# Nanobody mutations against the sulfurtransferase subunit TusC

Target, TusC from Colwelliaceae: MSHAKKRYLIINTSASFDQLHARESLDAALILASYDLPVSLCFIGDGVYQTQAAQNPELIHAKDFIASFKAVHFYDIEDIYVSEPCLAERSLSDNFAFADVSVISQQKISQLIAAADVVLTF

Starting nanobody (VHH): QVQLVESGGGLVQAGGSLRLSCAASRRSLDSYSMAWFRQAPGKEREFVAKIKWRTGRTTYGDSVKGRFTISRDKGKNTVYLQMDSLKPEDTAVYYCAAGELGPSYMPPSLADYWGQGTQVTVSS

Computed backbone of the complex, before any changes:
Amino acid sequence: MSHAKKRYLIINTSASFDQLHARESLDAALILASYDLPVSLCFIGDGVYQTQAAQNPELIHAKDFIASFKAVHFYDIEDIYVSEPCLAERSLSDNFAFADVSVISQQKISQLIAAADVVLTF
Amino acid sequence: QVQLVESGGGLVQAGGSLRLSCAASRRSLDSYSMAWFRQAPGKEREFVAKIKWRTGRTTYGDSVKGRFTISRDKGKNTVYLQMDSLKPEDTAVYYCAAGELGPSYMPPSLADYWGQGTQVTVSS
Repeated sequence: MSHAKKRYLIINTSASFDQLHARESLDAALILASYDLPVSLCFIGDGVYQTQAAQNPELIHAKDFIASFKAVHFYDIEDIYVSEPCLAERSLSDNFAFADVSVISQQKISQLIAAADVVLTF
Repeated sequence: QVQLVESGGGLVQAGGSLRLSCAASRRSLDSYSMAWFRQAPGKEREFVAKIKWRTGRTTYGDSVKGRFTISRDKGKNTVYLQMDSLKPEDTAVYYCAAGELGPSYMPPSLADYWGQGTQVTVSS
């Protein structure tokens, strides 16, 4: 009996200075990727702060930031999305910590969610 | 607003090779993933391979991994599918697709544009 791999979508809603949720999201993404399961990352709301290349030194964790960047690319998590309106509301630019980030509309976010088999929100 | 035209399909013996081409009409594909899908008679459209245009990163369906190679030529606005070690179960209409959303196993519902398809028939 053939089973298509389930497509996982990890939605990040918390800012990077809320370290516990960001860590849980990263752990979930890396575990799924280590099992060769298709995983996409999407950053909305305050989660868009996690995508920014320059992090506030008071919050970190430059070591954790570098480790997250290396781990995402080491496991070939290539499908990384960020909400265009959420960036705009926060006056954030496209200076991302990840090498391959797609800035997408609200309509595209809705399409991404509808197409996922499993959605995990952090 | 993007037109995709496939070519290179045909009849080939099992164990043989074919190369499919998909020419895109759009000037810039930087925000797109390009993909190949296939559909055998009576079956659902199946993901074959994907390439992110800007970075060249690729993903393959399990049934073709190691045998098929997707690539692109930015100068010609063309994506290719090199199909080696072909099997009768590879027989299908092969479709080129493009979309801004390209999760690892790109579902057909996320494709924004489709080509007309090109037939590949692998005889035993």

The site spanned TusC strand residues D79, Y81, S102 and I104, helix residues K108, Q111, L112 and A115, and loop residues including R7, P38, D76, E78 and D100. The nanobody's CDR2 faced the acidic loops, while CDR3 reached from R7 to the helix. Numbering is sequential along each chain, with no antibody scheme.

All structures and outcomes here were computed, and no affinity was measured. Each mutant was built on and compared with the baseline, the best design up to that point.

## Y105→W's neighbor-free test

## Y105→P

Binder Y105, in CDR3, rested against target K5, R7 and P38. Proline gave a predicted gain and entered the baseline. It kept the R7 and P38 packing and added a backbone hydrogen bond to R7, perhaps because its ring held the loop in a suitable shape. Elsewhere, binder R57 gained a salt bridge to target E78, while binder K52 lost hold of E78 and binder S104 lost a hydrogen bond to target D79.

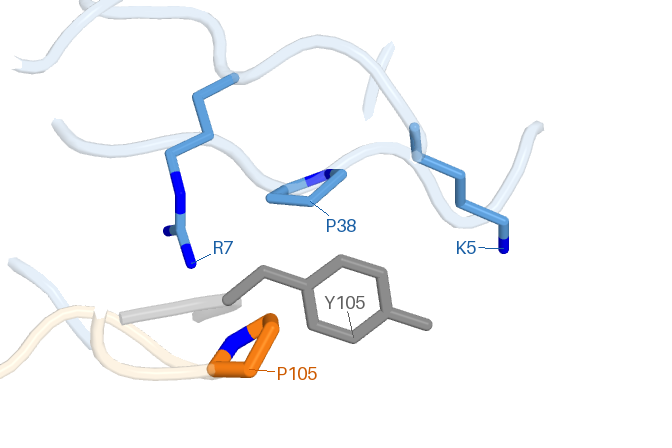
Y105→P near target K5, R7 and P38, with the old side chain gray, the new one orange and target residues blue. Each close-up shows one of several predicted models, with close polar atoms joined by dashes; the description keeps to bonds found in a majority of the models.

## P103→T

P103, in CDR3, only brushed target R7, S40, D79 and Y81. Threonine was computed to be about neutral and was not kept. It hydrogen-bonded to R7 and packed on Y81, and binder E100 and S104 gained polar contacts. Binder G102 lost its backbone hydrogen bond to Y81, which may have offset these additions.

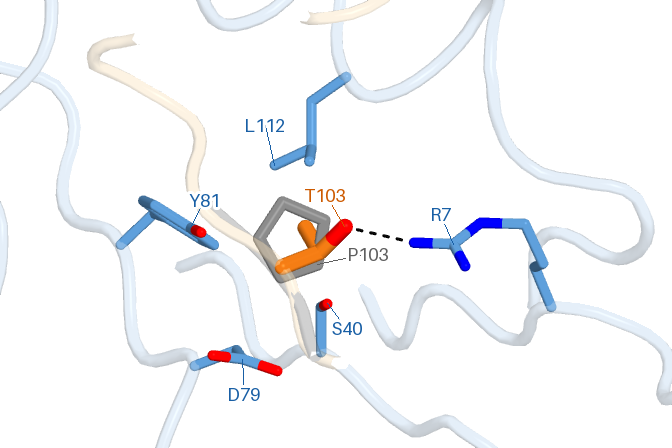
P103→T near target R7, S40, D79 and Y81.

## P105→W

Binder P105 lay against target R7 and P38, its backbone bonded to R7. Tryptophan caused a large predicted loss, leaving no reliable pose. Tyrosine had fitted here, so the still larger indole may have exceeded the available room.

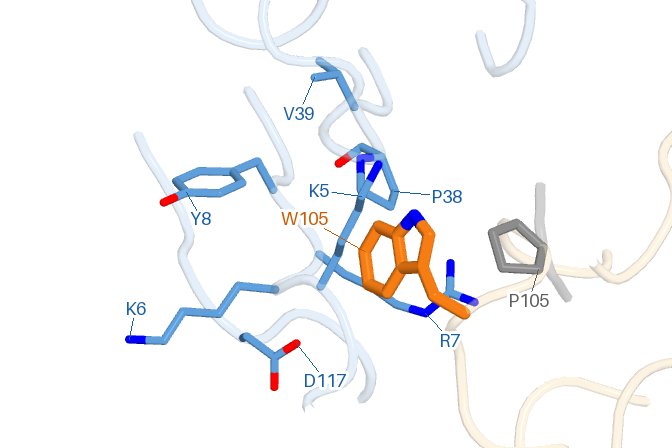
P105→W overlaid on the baseline pose, near target K5, R7 and P38.

## L101→T

CDR3 residue L101 sat among target Y81, I104, K108, Q111 and L112. Threonine was computed to be unfavorable. It reached Y81, I104 and K108 but neither Q111 nor L112, and its hydroxyl probably suited this largely nonpolar patch poorly.

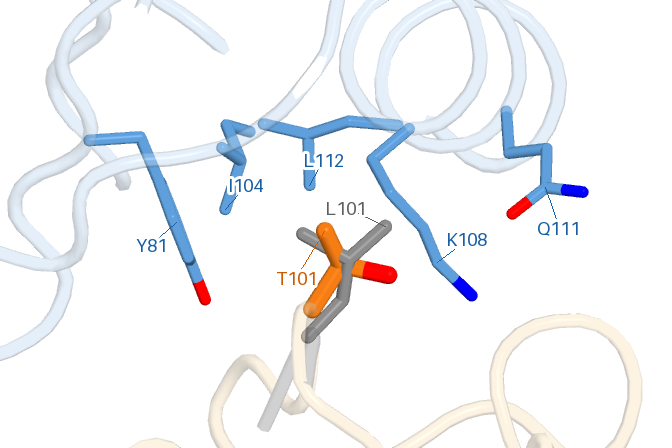
L101→T among target Y81, I104, K108, Q111 and L112.

## R57→P/L101→K/L110→T

In CDR2, R57 formed a salt bridge with target E78. In CDR3, L101 filled the patch around target Y81, and L110 leaned on target Q111 and A115. Together the mutations produced a large predicted loss, with no dependable pose. Proline could have distorted CDR2, or the polar replacements could have spoiled the leucine packing, but their effects could not be separated.

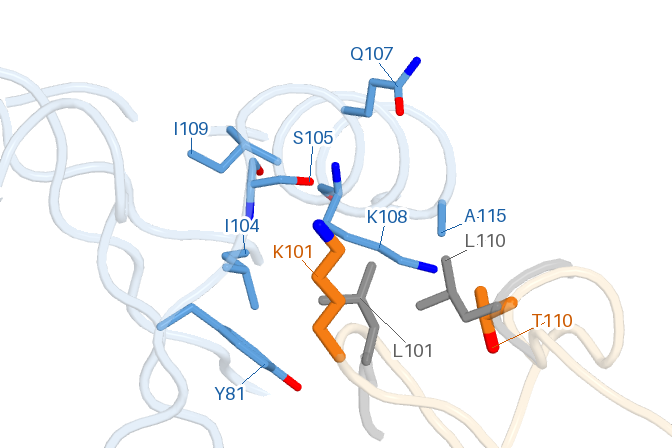
L101→K and L110→T overlaid on the baseline pose, near target Y81, I104, K108 and A115.

## M106→D

M106, in CDR3, merely grazed target R7. Aspartate was computed to be strongly unfavorable. It made no lasting target contact despite the nearby arginine, and binder L101 came away from target Q111 and L112. Methionine may have been supporting the shape of the loop.

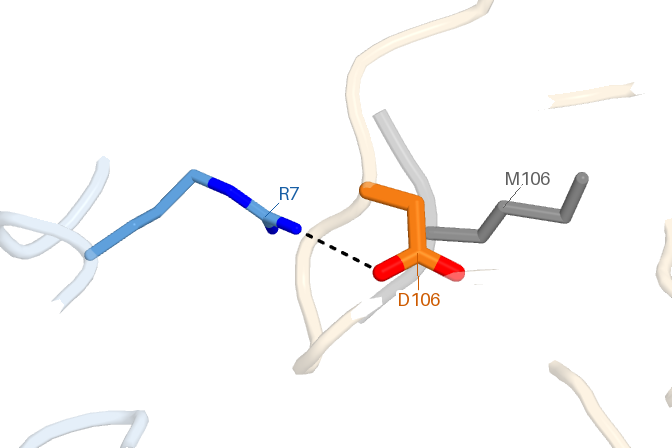
M106→D near target R7.

## K52→Y

K52, in CDR2, packed against target D100 and formed a salt bridge with it. A predicted loss followed the change to tyrosine. The ring only skimmed target S102, and the missing charge pair was the likely cause.

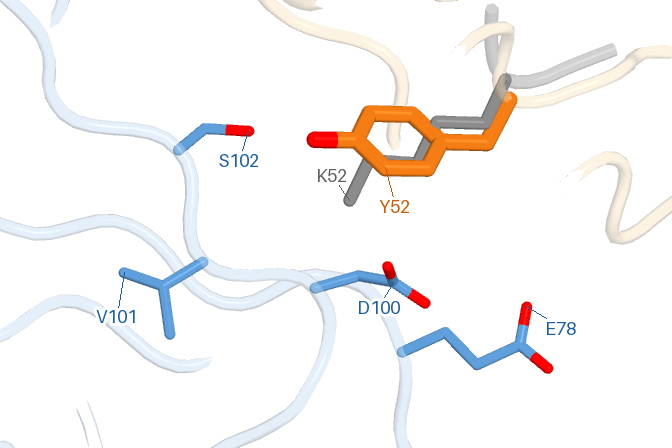
K52→Y near target E78, D100 and S102.

## T55→S

CDR2 residue T55 made only glancing contact with target D100. Serine left the prediction essentially unchanged and was not adopted. It packed on and hydrogen-bonded to D100, and binder K52 added bonds to the target backbone. These contacts brought no evident benefit, and either small hydroxyl side chain seemed adequate.

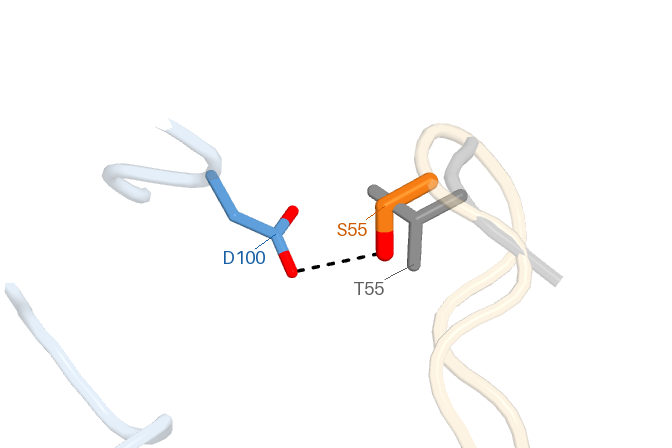
T55→S beside target D100.

## K52→R

Binder K52 still held its packing and salt bridge with target D100. Arginine was computed to be favorable and joined P105 in the baseline. It preserved both contacts and added a hydrogen bond to target S102. The longer, forked side chain probably let it serve both partners while keeping the charge that tyrosine lacked.

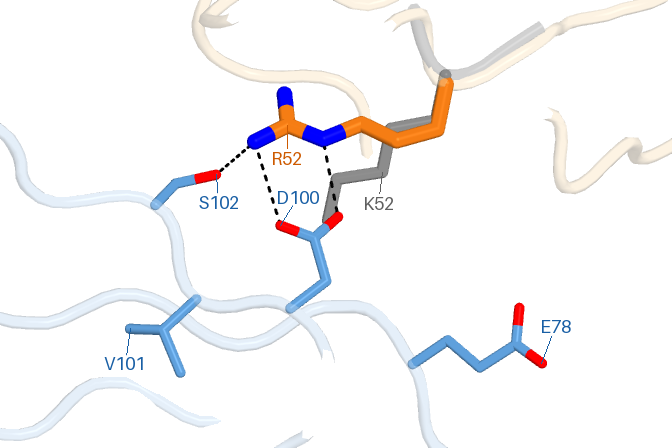
K52→R near target D100, V101 and S102.

## R57→F

Binder R57 lay along target E78 and paired with its charge. With phenylalanine there was no clear predicted change, so arginine stayed. The ring packed on target D76 and E78, suggesting that surface contact could stand in for this salt bridge.

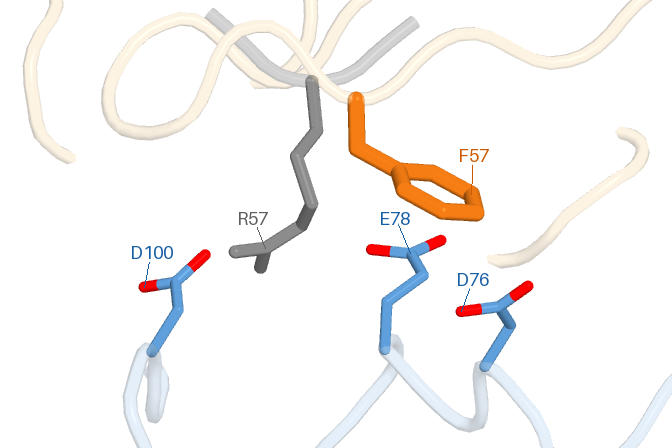
R57→F near target D76, E78 and D100.

## R52→K/P103→N/S104→Q

Binder R52 engaged target D100 and S102, while CDR3 residues P103 and S104 lightly touched the region around target R7 and D79. The combination was computed to be highly unfavorable and yielded no trustworthy pose. Lysine at 52 had supported a pose earlier, which cast suspicion on the CDR3 pair without singling out either mutation.

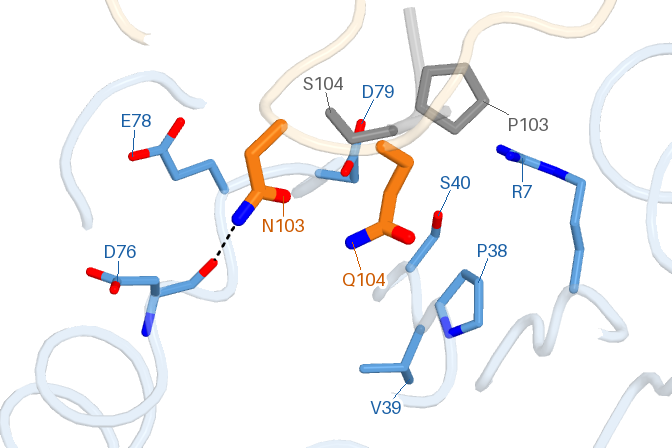
P103→N and S104→Q near target R7, P38, S40 and D79.

## P103→H

Binder P103 had only faint contacts with target R7, S40, D79 and Y81. Histidine brought a predicted loss. It packed on target R7 and L112 and hydrogen-bonded to S40, so the contacts did not explain the result. Since threonine was tolerated, the larger ring may have strained the fit.

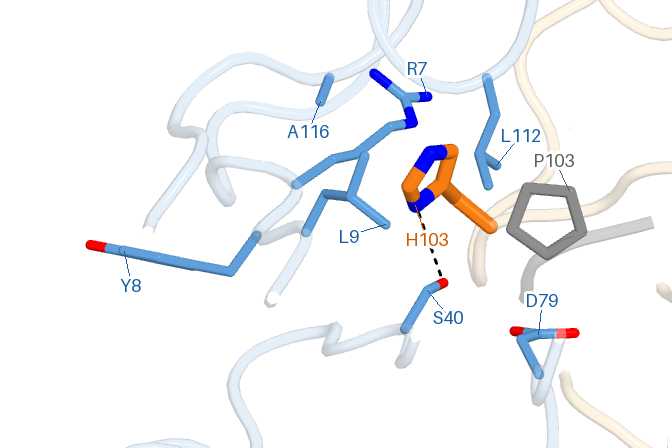
P103→H near target R7, S40 and L112.

## L101→D

Binder L101 occupied the patch lined by target Y81, I104, K108, Q111 and L112. For aspartate the predicted loss was large, and no convincing pose emerged. Burying a carboxylate among nonpolar groups probably cost more than the nearby K108 could repay.

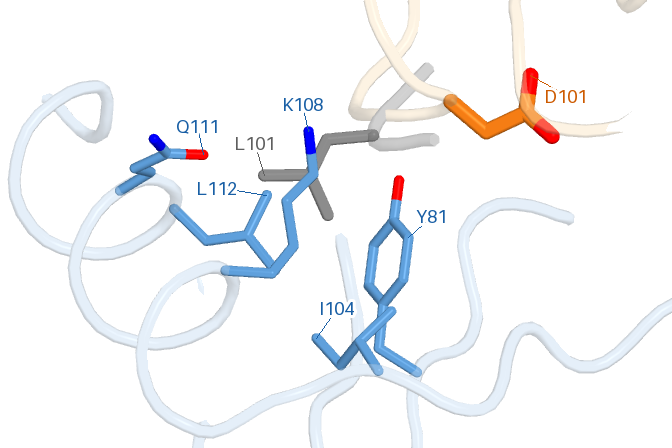
L101→D among target Y81, I104, K108 and L112.

## L101→V

The same binder leucine, stretching from target Y81 to Q111 and L112, was changed to valine. This was computed to make little difference, and leucine was retained. Valine lost Q111 but kept the other partners, and binder L110 picked up L112. Valine and threonine are similar in shape, so their different outcomes pointed to hydrophobicity mattering more than length.

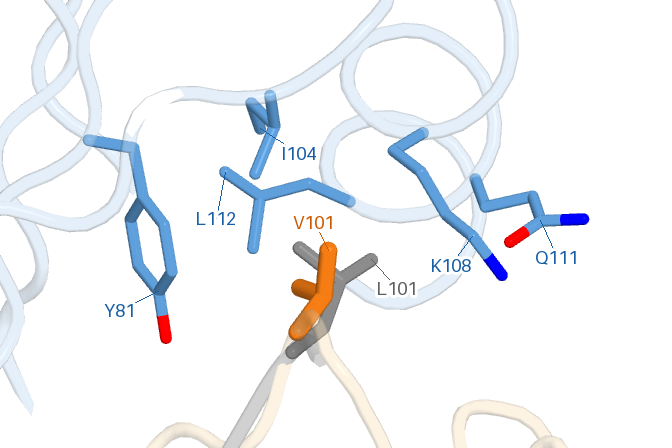
L101→V among target Y81, I104, Q111 and L112.

## P105→K

Binder P105 packed on target P38 and made a backbone hydrogen bond to R7. Lysine resulted in a large predicted loss, without a credible pose. It removed the ring's constraint and would have put a positive charge near R7, either of which could have hurt.

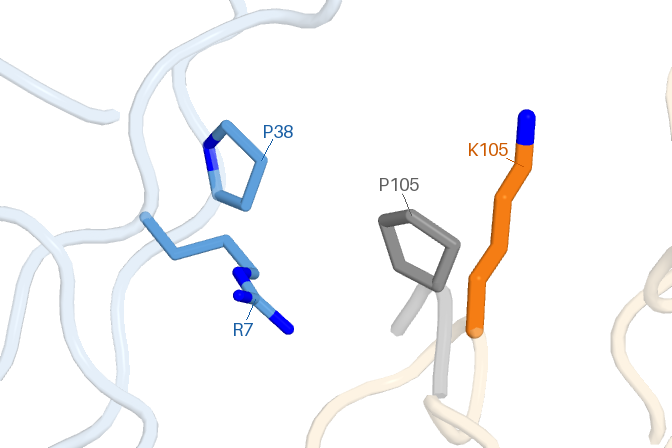
P105→K near target R7 and P38.

## S104→G

Binder S104 only just reached target R7, P38 and D79. Glycine was computed to be very unfavorable, and the pose became uncertain. Such slight contacts could hardly account for that, so added flexibility in CDR3 was a more plausible cause.

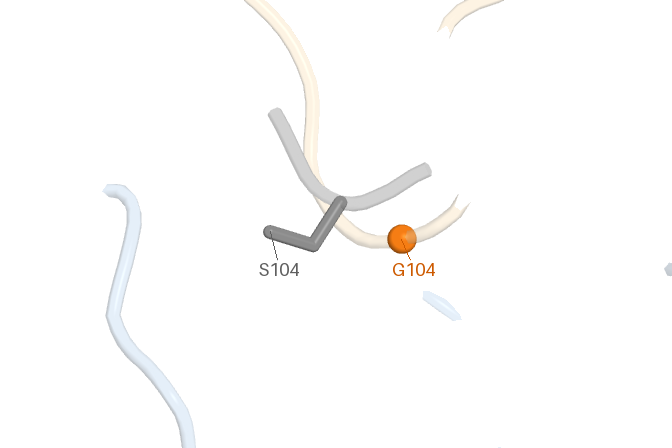
Close-up of S104→G, with no target residue near enough to draw.

## S33→H/S104→V/A111→V

Binder S33 in CDR1 and A111 in CDR3 had no persistent target contacts, and S104 brushed target R7, P38 and D79. The set gave a predicted gain and became the baseline. H33 grazed target D79 and Y81, V104 grazed R7 and P38, and V111 stayed off the target. Binder P103 now packed on target R7 and L112, while R52 lost its packing on D100 but kept the salt bridge. CDR3 may have settled into a better shape, though no single mutation could be credited.

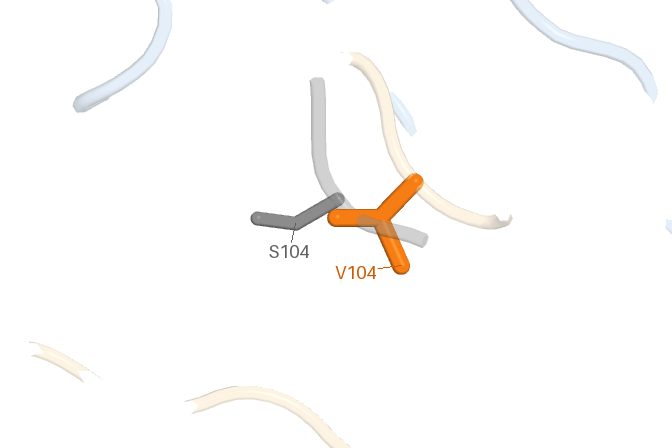
Close-up of S104→V, with no target residue near enough to draw.

## The resulting design

The best design carried S33→H/K52→R/S104→V/Y105→P/A111→V. It showed a large predicted gain over the start, with a confidently modelled interface.

Final nanobody: QVQLVESGGGLVQAGGSLRLSCAASRRSLDSYHMAWFRQAPGKEREFVAKIRWRTGRTTYGDSVKGRFTISRDKGKNTVYLQMDSLKPEDTAVYYCAAGELGPVPMPPSLVDYWGQGTQVTVSS

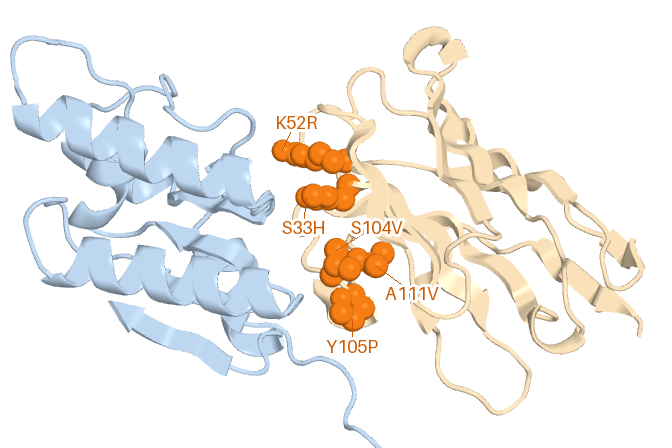
The final complex, with TusC pale blue, the nanobody pale orange and the mutated side chains as orange spheres.

## What the predictions favor against TusC

At the acidic loops, the predictions favored a positive residue at binder position 52, preferably arginine, which reached both target D100 and S102. Binder R54 also paired with D100 but was never varied. Position 55 accepted threonine or serine, and position 57 accepted arginine or phenylalanine against target D76 and E78.

The patch around target Y81, I104 and L112 called for an aliphatic residue at binder 101, either leucine or valine. Around it in the final model, binder G102 bonded to Y81 through its backbone, L110 covered target Q111 and A115, and D112 paired with target K108.

Near target R7, the predictions favored proline at binder 105, a compact residue at 103 and retention of M106. Valine at 104 was supported only together with H33 and V111. They argued against tyrosine at 52, threonine or aspartate at 101, histidine at 103, glycine at 104, tryptophan or lysine at 105 and aspartate at 106. Even CDR3 residues with little target contact were sensitive, probably because they shaped the loop.